User: What surface of the target, a META domain-containing protein, does this 64-residue minibinder cover?
Target: MMIRWMVAALVVVSGAPVSAQSSLDSLPVHVGLDCGGAALAMVLEGDSGRLFYSGAEMPMARSRSASGVKFDSVDDPETYVWTKGDEATVRIAGAVLEACRVDRVSRVTGGPWRVALLDDEPLEGGPVELSFGADGALSGALGCGDLVGNWSAGDDGVVRMEVTAEDGESCAPEEATRRDSLIAALRAVTGFGFTSDGALELRAGDVARLVATP
Starting binder: MRPEYYLIIEGGELRYVPVEELLNDEDIEQMERIADEYEREGNEFLYKLTRQTLKAFKEYRRRQ

Here is the predicted structure of the unmutated complex.
Amino acid sequence: MMIRWMVAALVVVSGAPVSAQSSLDSLPVHVGLDCGGAALAMVLEGDSGRLFYSGAEMPMARSRSASGVKFDSVDDPETYVWTKGDEATVRIAGAVLEACRVDRVSRVTGGPWRVALLDDEPLEGGPVELSFGADGALSGALGCGDLVGNWSAGDDGVVRMEVTAEDGESCAPEEATRRDSLIAALRAVTGFGFTSDGALELRAGDVARLVATP
Amino acid sequence: MRPEYYLIIEGGELRYVPVEELLNDEDIEQMERIADEYEREGNEFLYKLTRQTLKAFKEYRRRQ
Repeated sequence: MMIRWMVAALVVVSGAPVSAQSSLDSLPVHVGLDCGGAALAMVLEGDSGRLFYSGAEMPMARSRSASGVKFDSVDDPETYVWTKGDEATVRIAGAVLEACRVDRVSRVTGGPWRVALLDDEPLEGGPVELSFGADGALSGALGCGDLVGNWSAGDDGVVRMEVTAEDGESCAPEEATRRDSLIAALRAVTGFGFTSDGALELRAGDVARLVATP
Repeated sequence: MRPEYYLIIEGGELRYVPVEELLNDEDIEQMERIADEYEREGNEFLYKLTRQTLKAFKEYRRRQ
């Protein structure tokens, strides 16, 4: 992961002449904030986002700023998050939070991702990991055997997966069944998301088929 | 990630509440009263946030 995303990641400096044009810009980004020991998070998709705060959540929209990146609450003009590099200013309903910093930024391409859930059920057996390369490469370990393939995201945010499982050594029947289920779930994926605590969701429509942690 | 603190807005001020200290009935009842006050005042934004936070506290407490 290159630092330029951390420094200028969610930032479009006022006066910048060119916006980045990439299918990757449509993907969600999870921004973790720490404010004096209180954890907050934003999940951003382009100029839209959601702020997560103490079990609550609210819609956010990017606004113009002279420097850094600012997101305002759609529902409250006195609520916003303004970041400049690792520093953050956070105001909620007029109250300014203390000592806010960006402490984590997570991207789909920032893996590897350890799969914890398949269709809301914890995985048993060996570790399952996925990586989504910025070049479109999909790779991973399925507990029994490896995964190779490609992925893409269109400008509309629609994700497509092409999955080729590499045959490994003999799999136990349970391992083979789980591997096949994982492959079927991946092939159905049409989108990505993030949970408030930074887990990656691989979604078929609005349904999270896989949930993975860094 | 589990937070060390939850944030509550009470009387227009921000209050940092340690997660471990939210386990008594008195604090839950006070949050109920705060939410009711926001609803009565027509402050839909803070009402919704307070209700969501309260739900999260109850769930966290139940799982302890």

Advisor: It covers strands and loops around the target's G36 to A39 and Y53 to M58, hydrophobic I92 and L97, and acidic D75 and D76. The binder meets them mainly with its first two strands and third helix. Every structure and outcome here is computed, so the rankings reflect predicted interfaces rather than measured affinities.

User: What does Y6W do in the binder's first strand?

Advisor: The modelled interaction gets stronger. Tryptophan rests against the target's S54, as tyrosine does, while the binder's E4 and Y5 gain backbone hydrogen bonds with the target's G37. The larger ring may help seat the strand for that pairing. This candidate becomes the reference.

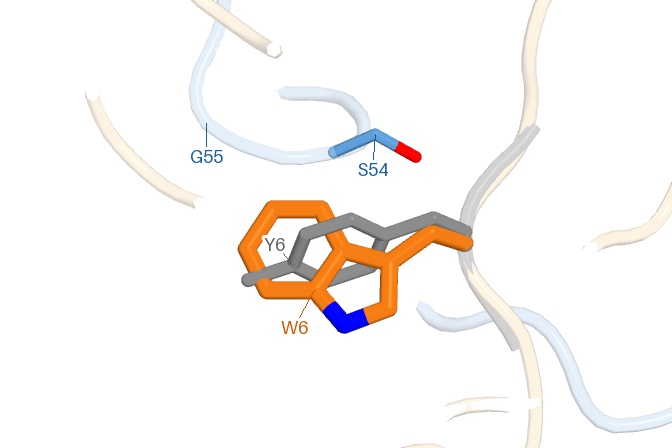
Y6W near the target's S54 and G55, with the old side chain gray, the new one orange and target residues blue. Each close-up shows one of several predicted models, with close polar atoms joined by dashes; only those that persist from model to model count as bonds in the text.

User: What about Y5N+I8V in that strand, plus T53S in the third helix?

Advisor: Predicted binding is much weaker. Y5 lies over the target's G37 and A38; asparagine touches A38 and hydrogen-bonds to G37, but the backbone pairing of binder positions 4 and 5 disappears, as does P3's contact with the target's A39. V8 only grazes the target's Y53, and S53 keeps threonine's contacts with S54. The disturbed strand is a plausible cause, though the substitutions are not separated here.

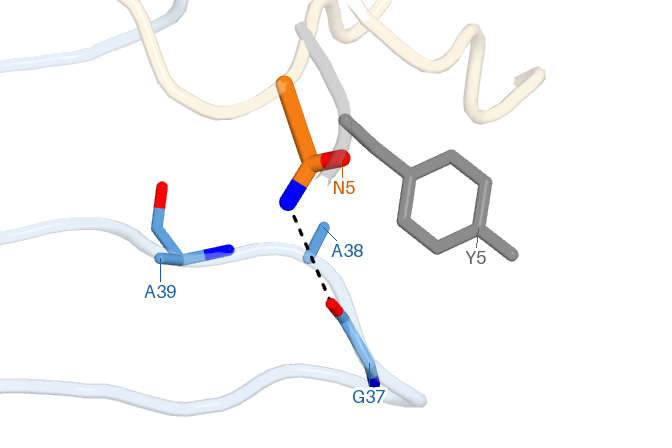
Y5N near the target's G37, A38 and A39, with the old binder overlaid on the new pose.

User: And Y5N alone?

Advisor: That is enough for a large predicted loss. Asparagine still touches the target's G37 and A38, but a side-chain hydrogen bond to G37 replaces the backbone pairing. Glycine and alanine leave a shallow surface, which a flat tyrosine ring probably covers better than a small amide.

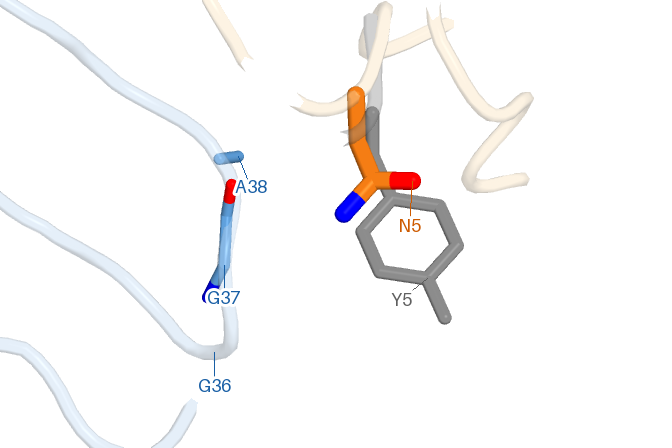
Y5N beside the target's G36, G37 and A38.

User: How does Y5N+E13K+F45L fare?

Advisor: It ranks far worse than the reference. N5 now bonds to the backbone of the target's G36, and both backbone bonds to G37 are gone. K13, in the second strand, brushes the target's A95. In the third helix, F45 touches the target's M58, D75 and D76, whereas leucine reaches only D76. Y5N could account for the loss by itself.

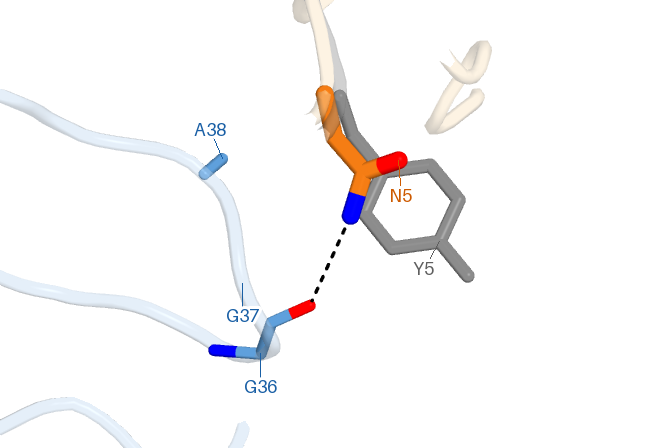
Y5N with the target's G36, G37 and A38.

User: What happens with L49W, in the third helix?

Advisor: Predicted binding drops sharply. Leucine nestles among the target's Y53, A56 and M58, while the tryptophan candidate cannot be placed reliably. That hydrophobic niche probably lacks room for a rigid double ring.

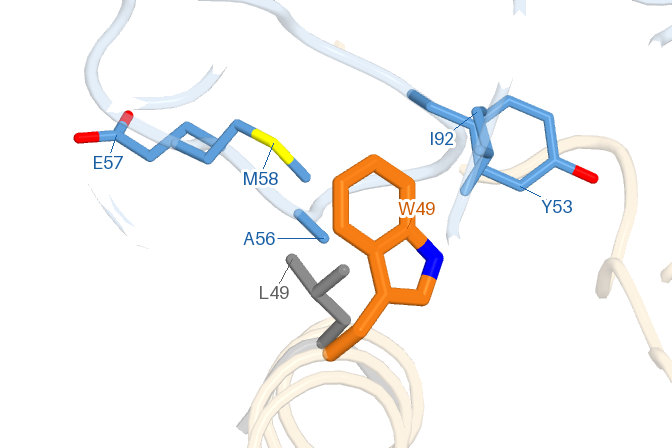
L49W among the target's Y53, A56, E57, M58 and I92.

User: And L23N+F45L+T53S?

Advisor: Predicted binding is essentially unchanged, so the reference stays. Position 23, in the first helix, has no lasting target contact either way. L45 keeps the target's D75 and D76 but loses M58, and S53 keeps the hydrogen bond to S54 with less packing. The binder's L7 and L46 also lose contacts, while E4 gains one. Both smaller side chains seem tolerable in this combination.

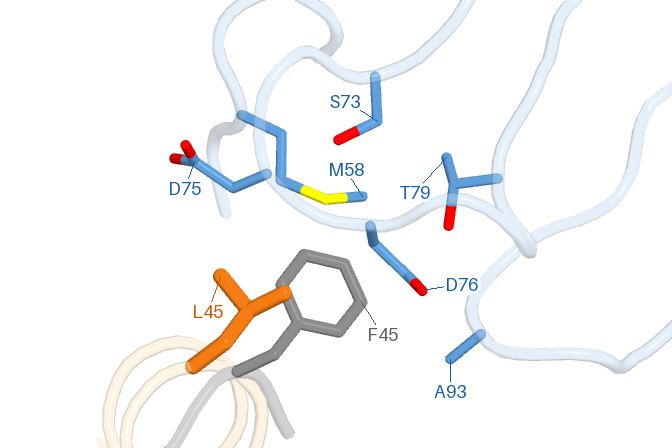
F45L near the target's M58, S73, D75, D76, T79 and A93.

User: What comes of W6M+I9F+F45K?

Advisor: A large predicted loss, with no dependable arrangement of the complex. It removes the ring beside the target's S54, enlarges the first-strand residue touching I92, and puts a charge where phenylalanine meets M58. Lysine might seem suited to the target's D75 and D76, but any such attraction does not rescue this candidate. No single substitution can be blamed.

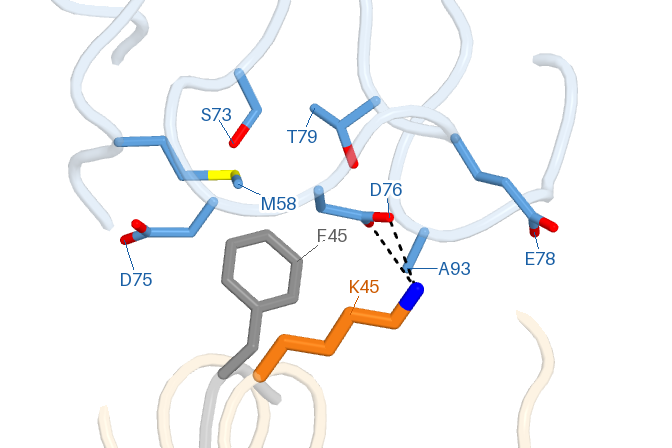
F45K near the target's M58, S73, D75, D76, E78, T79 and A93.

User: How about L7N+Y16I+L49H?

Advisor: The modelled interaction gets much weaker, and the new contacts are uncertain. In the reference, first-strand L7 touches the target's A38, Y53 and L97, second-strand Y16 touches A38, and L49 fills its niche. Making both leucines polar probably costs hydrophobic burial, although losing the tyrosine ring may contribute.

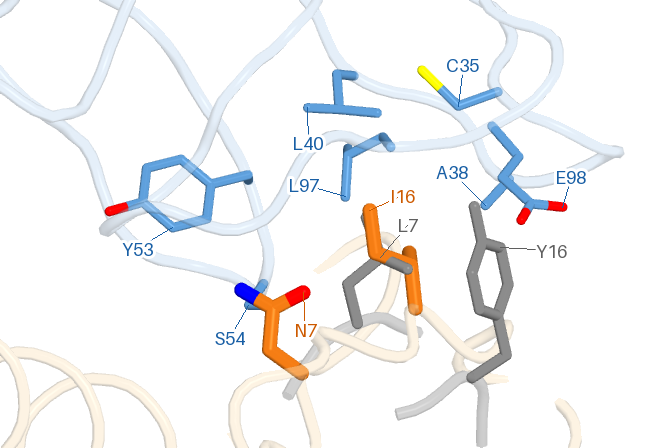
L7N and Y16I near the target's C35, A38, L40, Y53, S54, L97 and E98.

User: What does E4S do, in the loop before the first strand?

Advisor: It ranks worse. E4 pairs with the target's G37 through its backbone, whereas serine only skims it. Y5's backbone bond goes too, along with contacts from P3 to A39 and L7 to L97, although Y16 gains the target's C35 and E98. The side chain may influence how the loop sits, but the contacts do not show how.

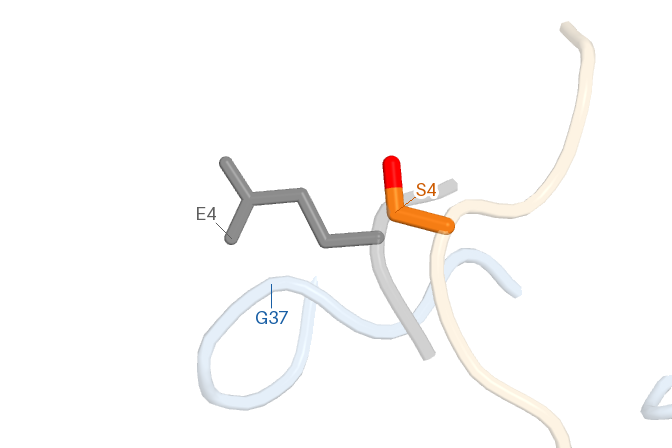
E4S beside the target's G37.

User: And Y5R?

Advisor: It is predicted to diminish binding greatly. Arginine still touches the target's G37 and A38 and bonds to G36's backbone, yet both backbone bonds to G37 and P3's contact with A39 vanish. A new bond from Y16 to the target's E98 does not compensate. Like asparagine, arginine seems unable to hold the strand as tyrosine does.

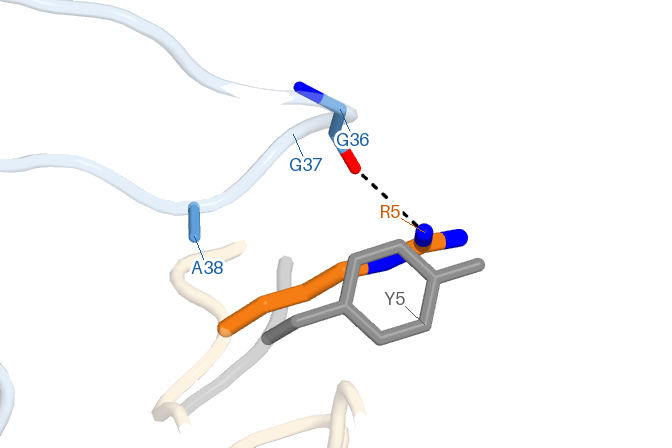
Y5R against the target's G36, G37 and A38.

User: What about L7Y+I9M+Q52G?

Advisor: This candidate ranks far worse, and its position on the target is unresolved. Tyrosine may crowd L7's space between the target's A38, Y53 and L97, while methionine replaces the branched residue against I92. Glycine removes the side chain that touches A56 and bonds to E57's backbone, and could loosen the third helix. Any of these may matter.

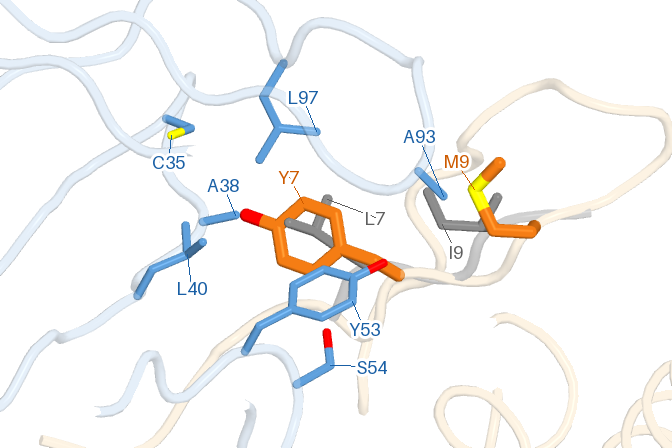
L7Y and I9M near the target's C35, A38, L40, Y53, S54, A93 and L97.

User: How does F45N do by itself?

Advisor: Predicted binding is much weaker, and no trustworthy complex emerges. The phenyl ring spans the target's M58, D75 and D76. Since leucine is tolerated in one combination and asparagine fares badly, this position probably needs nonpolar bulk despite the nearby acids.

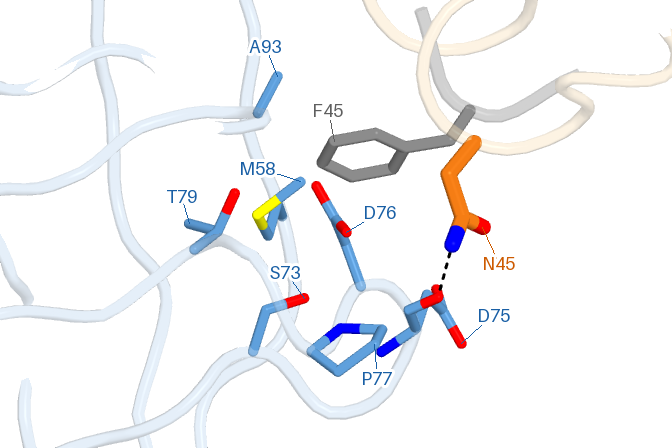
F45N near the target's M58, S73, D75, D76, P77, T79 and A93.

User: And P3L+Y5W+L49M?

Advisor: The predicted loss is large. L3, in the opening loop, makes only faint contact with the target's A39, where proline sits snugly. W5 covers G37 and A38, but both backbone bonds to G37 disappear. M49 keeps Y53 and M58 and loses A56. Keeping these positions hydrophobic is apparently not enough, though their individual effects are unknown.

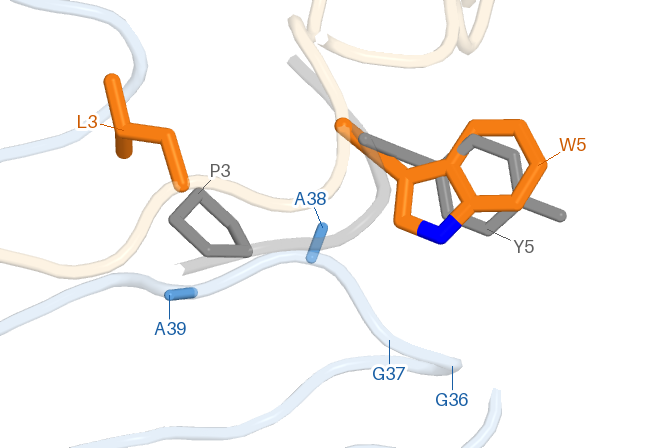
Y5W and P3L beside the target's G36, G37, A38 and A39.

User: What does E4P do?

Advisor: The modelled interaction gets far weaker, leaving the binder without a reliable placement. Proline has no backbone NH and restricts the chain's shape, either of which could disrupt E4's pairing with the target's G37.

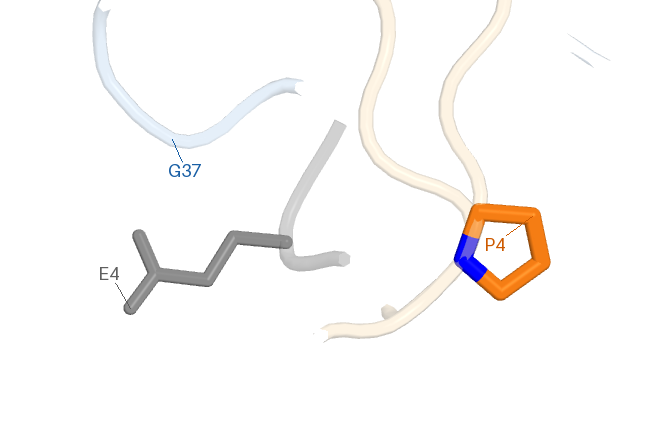
E4P near the target's G37, with the variant overlaid on the earlier design's pose.

User: How about L14A+L46M+T53S?

Advisor: It brings a large predicted gain and becomes the reference. In the second strand, A14 only lightly meets the target's A95 and L97, where leucine presses on L97. In the third helix, M46 keeps the contact with A93 and S53 keeps the bond to S54's backbone. The binder's I9 adds the target's Y53 and A95, and Y16 adds G36. Trimming side chains may let the strands settle closer, but the credit belongs to the combination, particularly as T53S also appears in unchanged and poorer candidates.

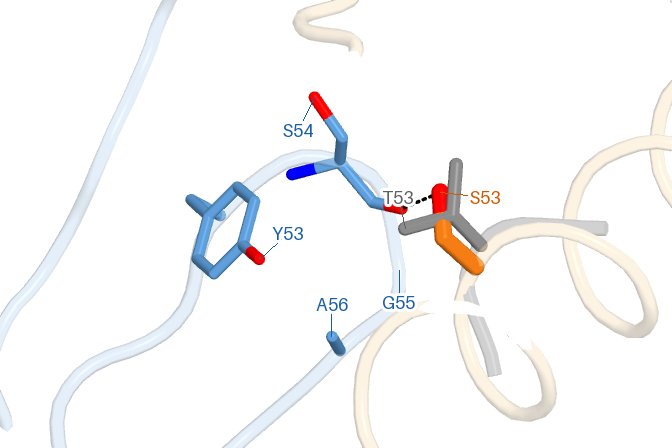
T53S beside the target's Y53, S54, G55 and A56.

User: Which design is best overall, and what does this target want?

Advisor: The best carries Y6W+L14A+L46M+T53S and ranks far better than the start, with a confidently predicted interface.
Its sequence: MRPEYWLIIEGGEARYVPVEELLNDEDIEQMERIADEYEREGNEFMYKLTRQSLKAFKEYRRRQ

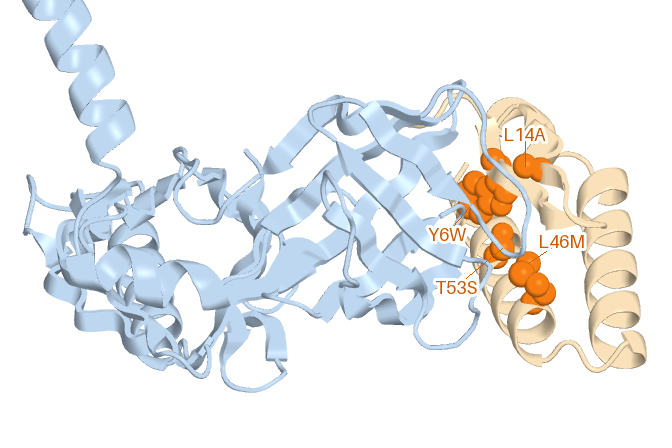
The final complex, with the target pale blue, the binder pale orange and side chains that differ from the start as orange spheres.

The predictions favor backbone pairing with the target's G37, supported by binder E4 and Y5, with tryptophan at position 6 beside S54. They favor aliphatic L7, I9 and L49 against the surface around the target's Y53, and nonpolar bulk at binder position 45 by M58 and the aspartates. The best design also keeps P3, Y16 and Q52, and combines small residues at 14 and 53 with methionine at 46, though these positions are tested only in groups.

They disfavor serine and especially proline at binder position 4, asparagine or arginine at 5, asparagine at 45 and tryptophan at 49.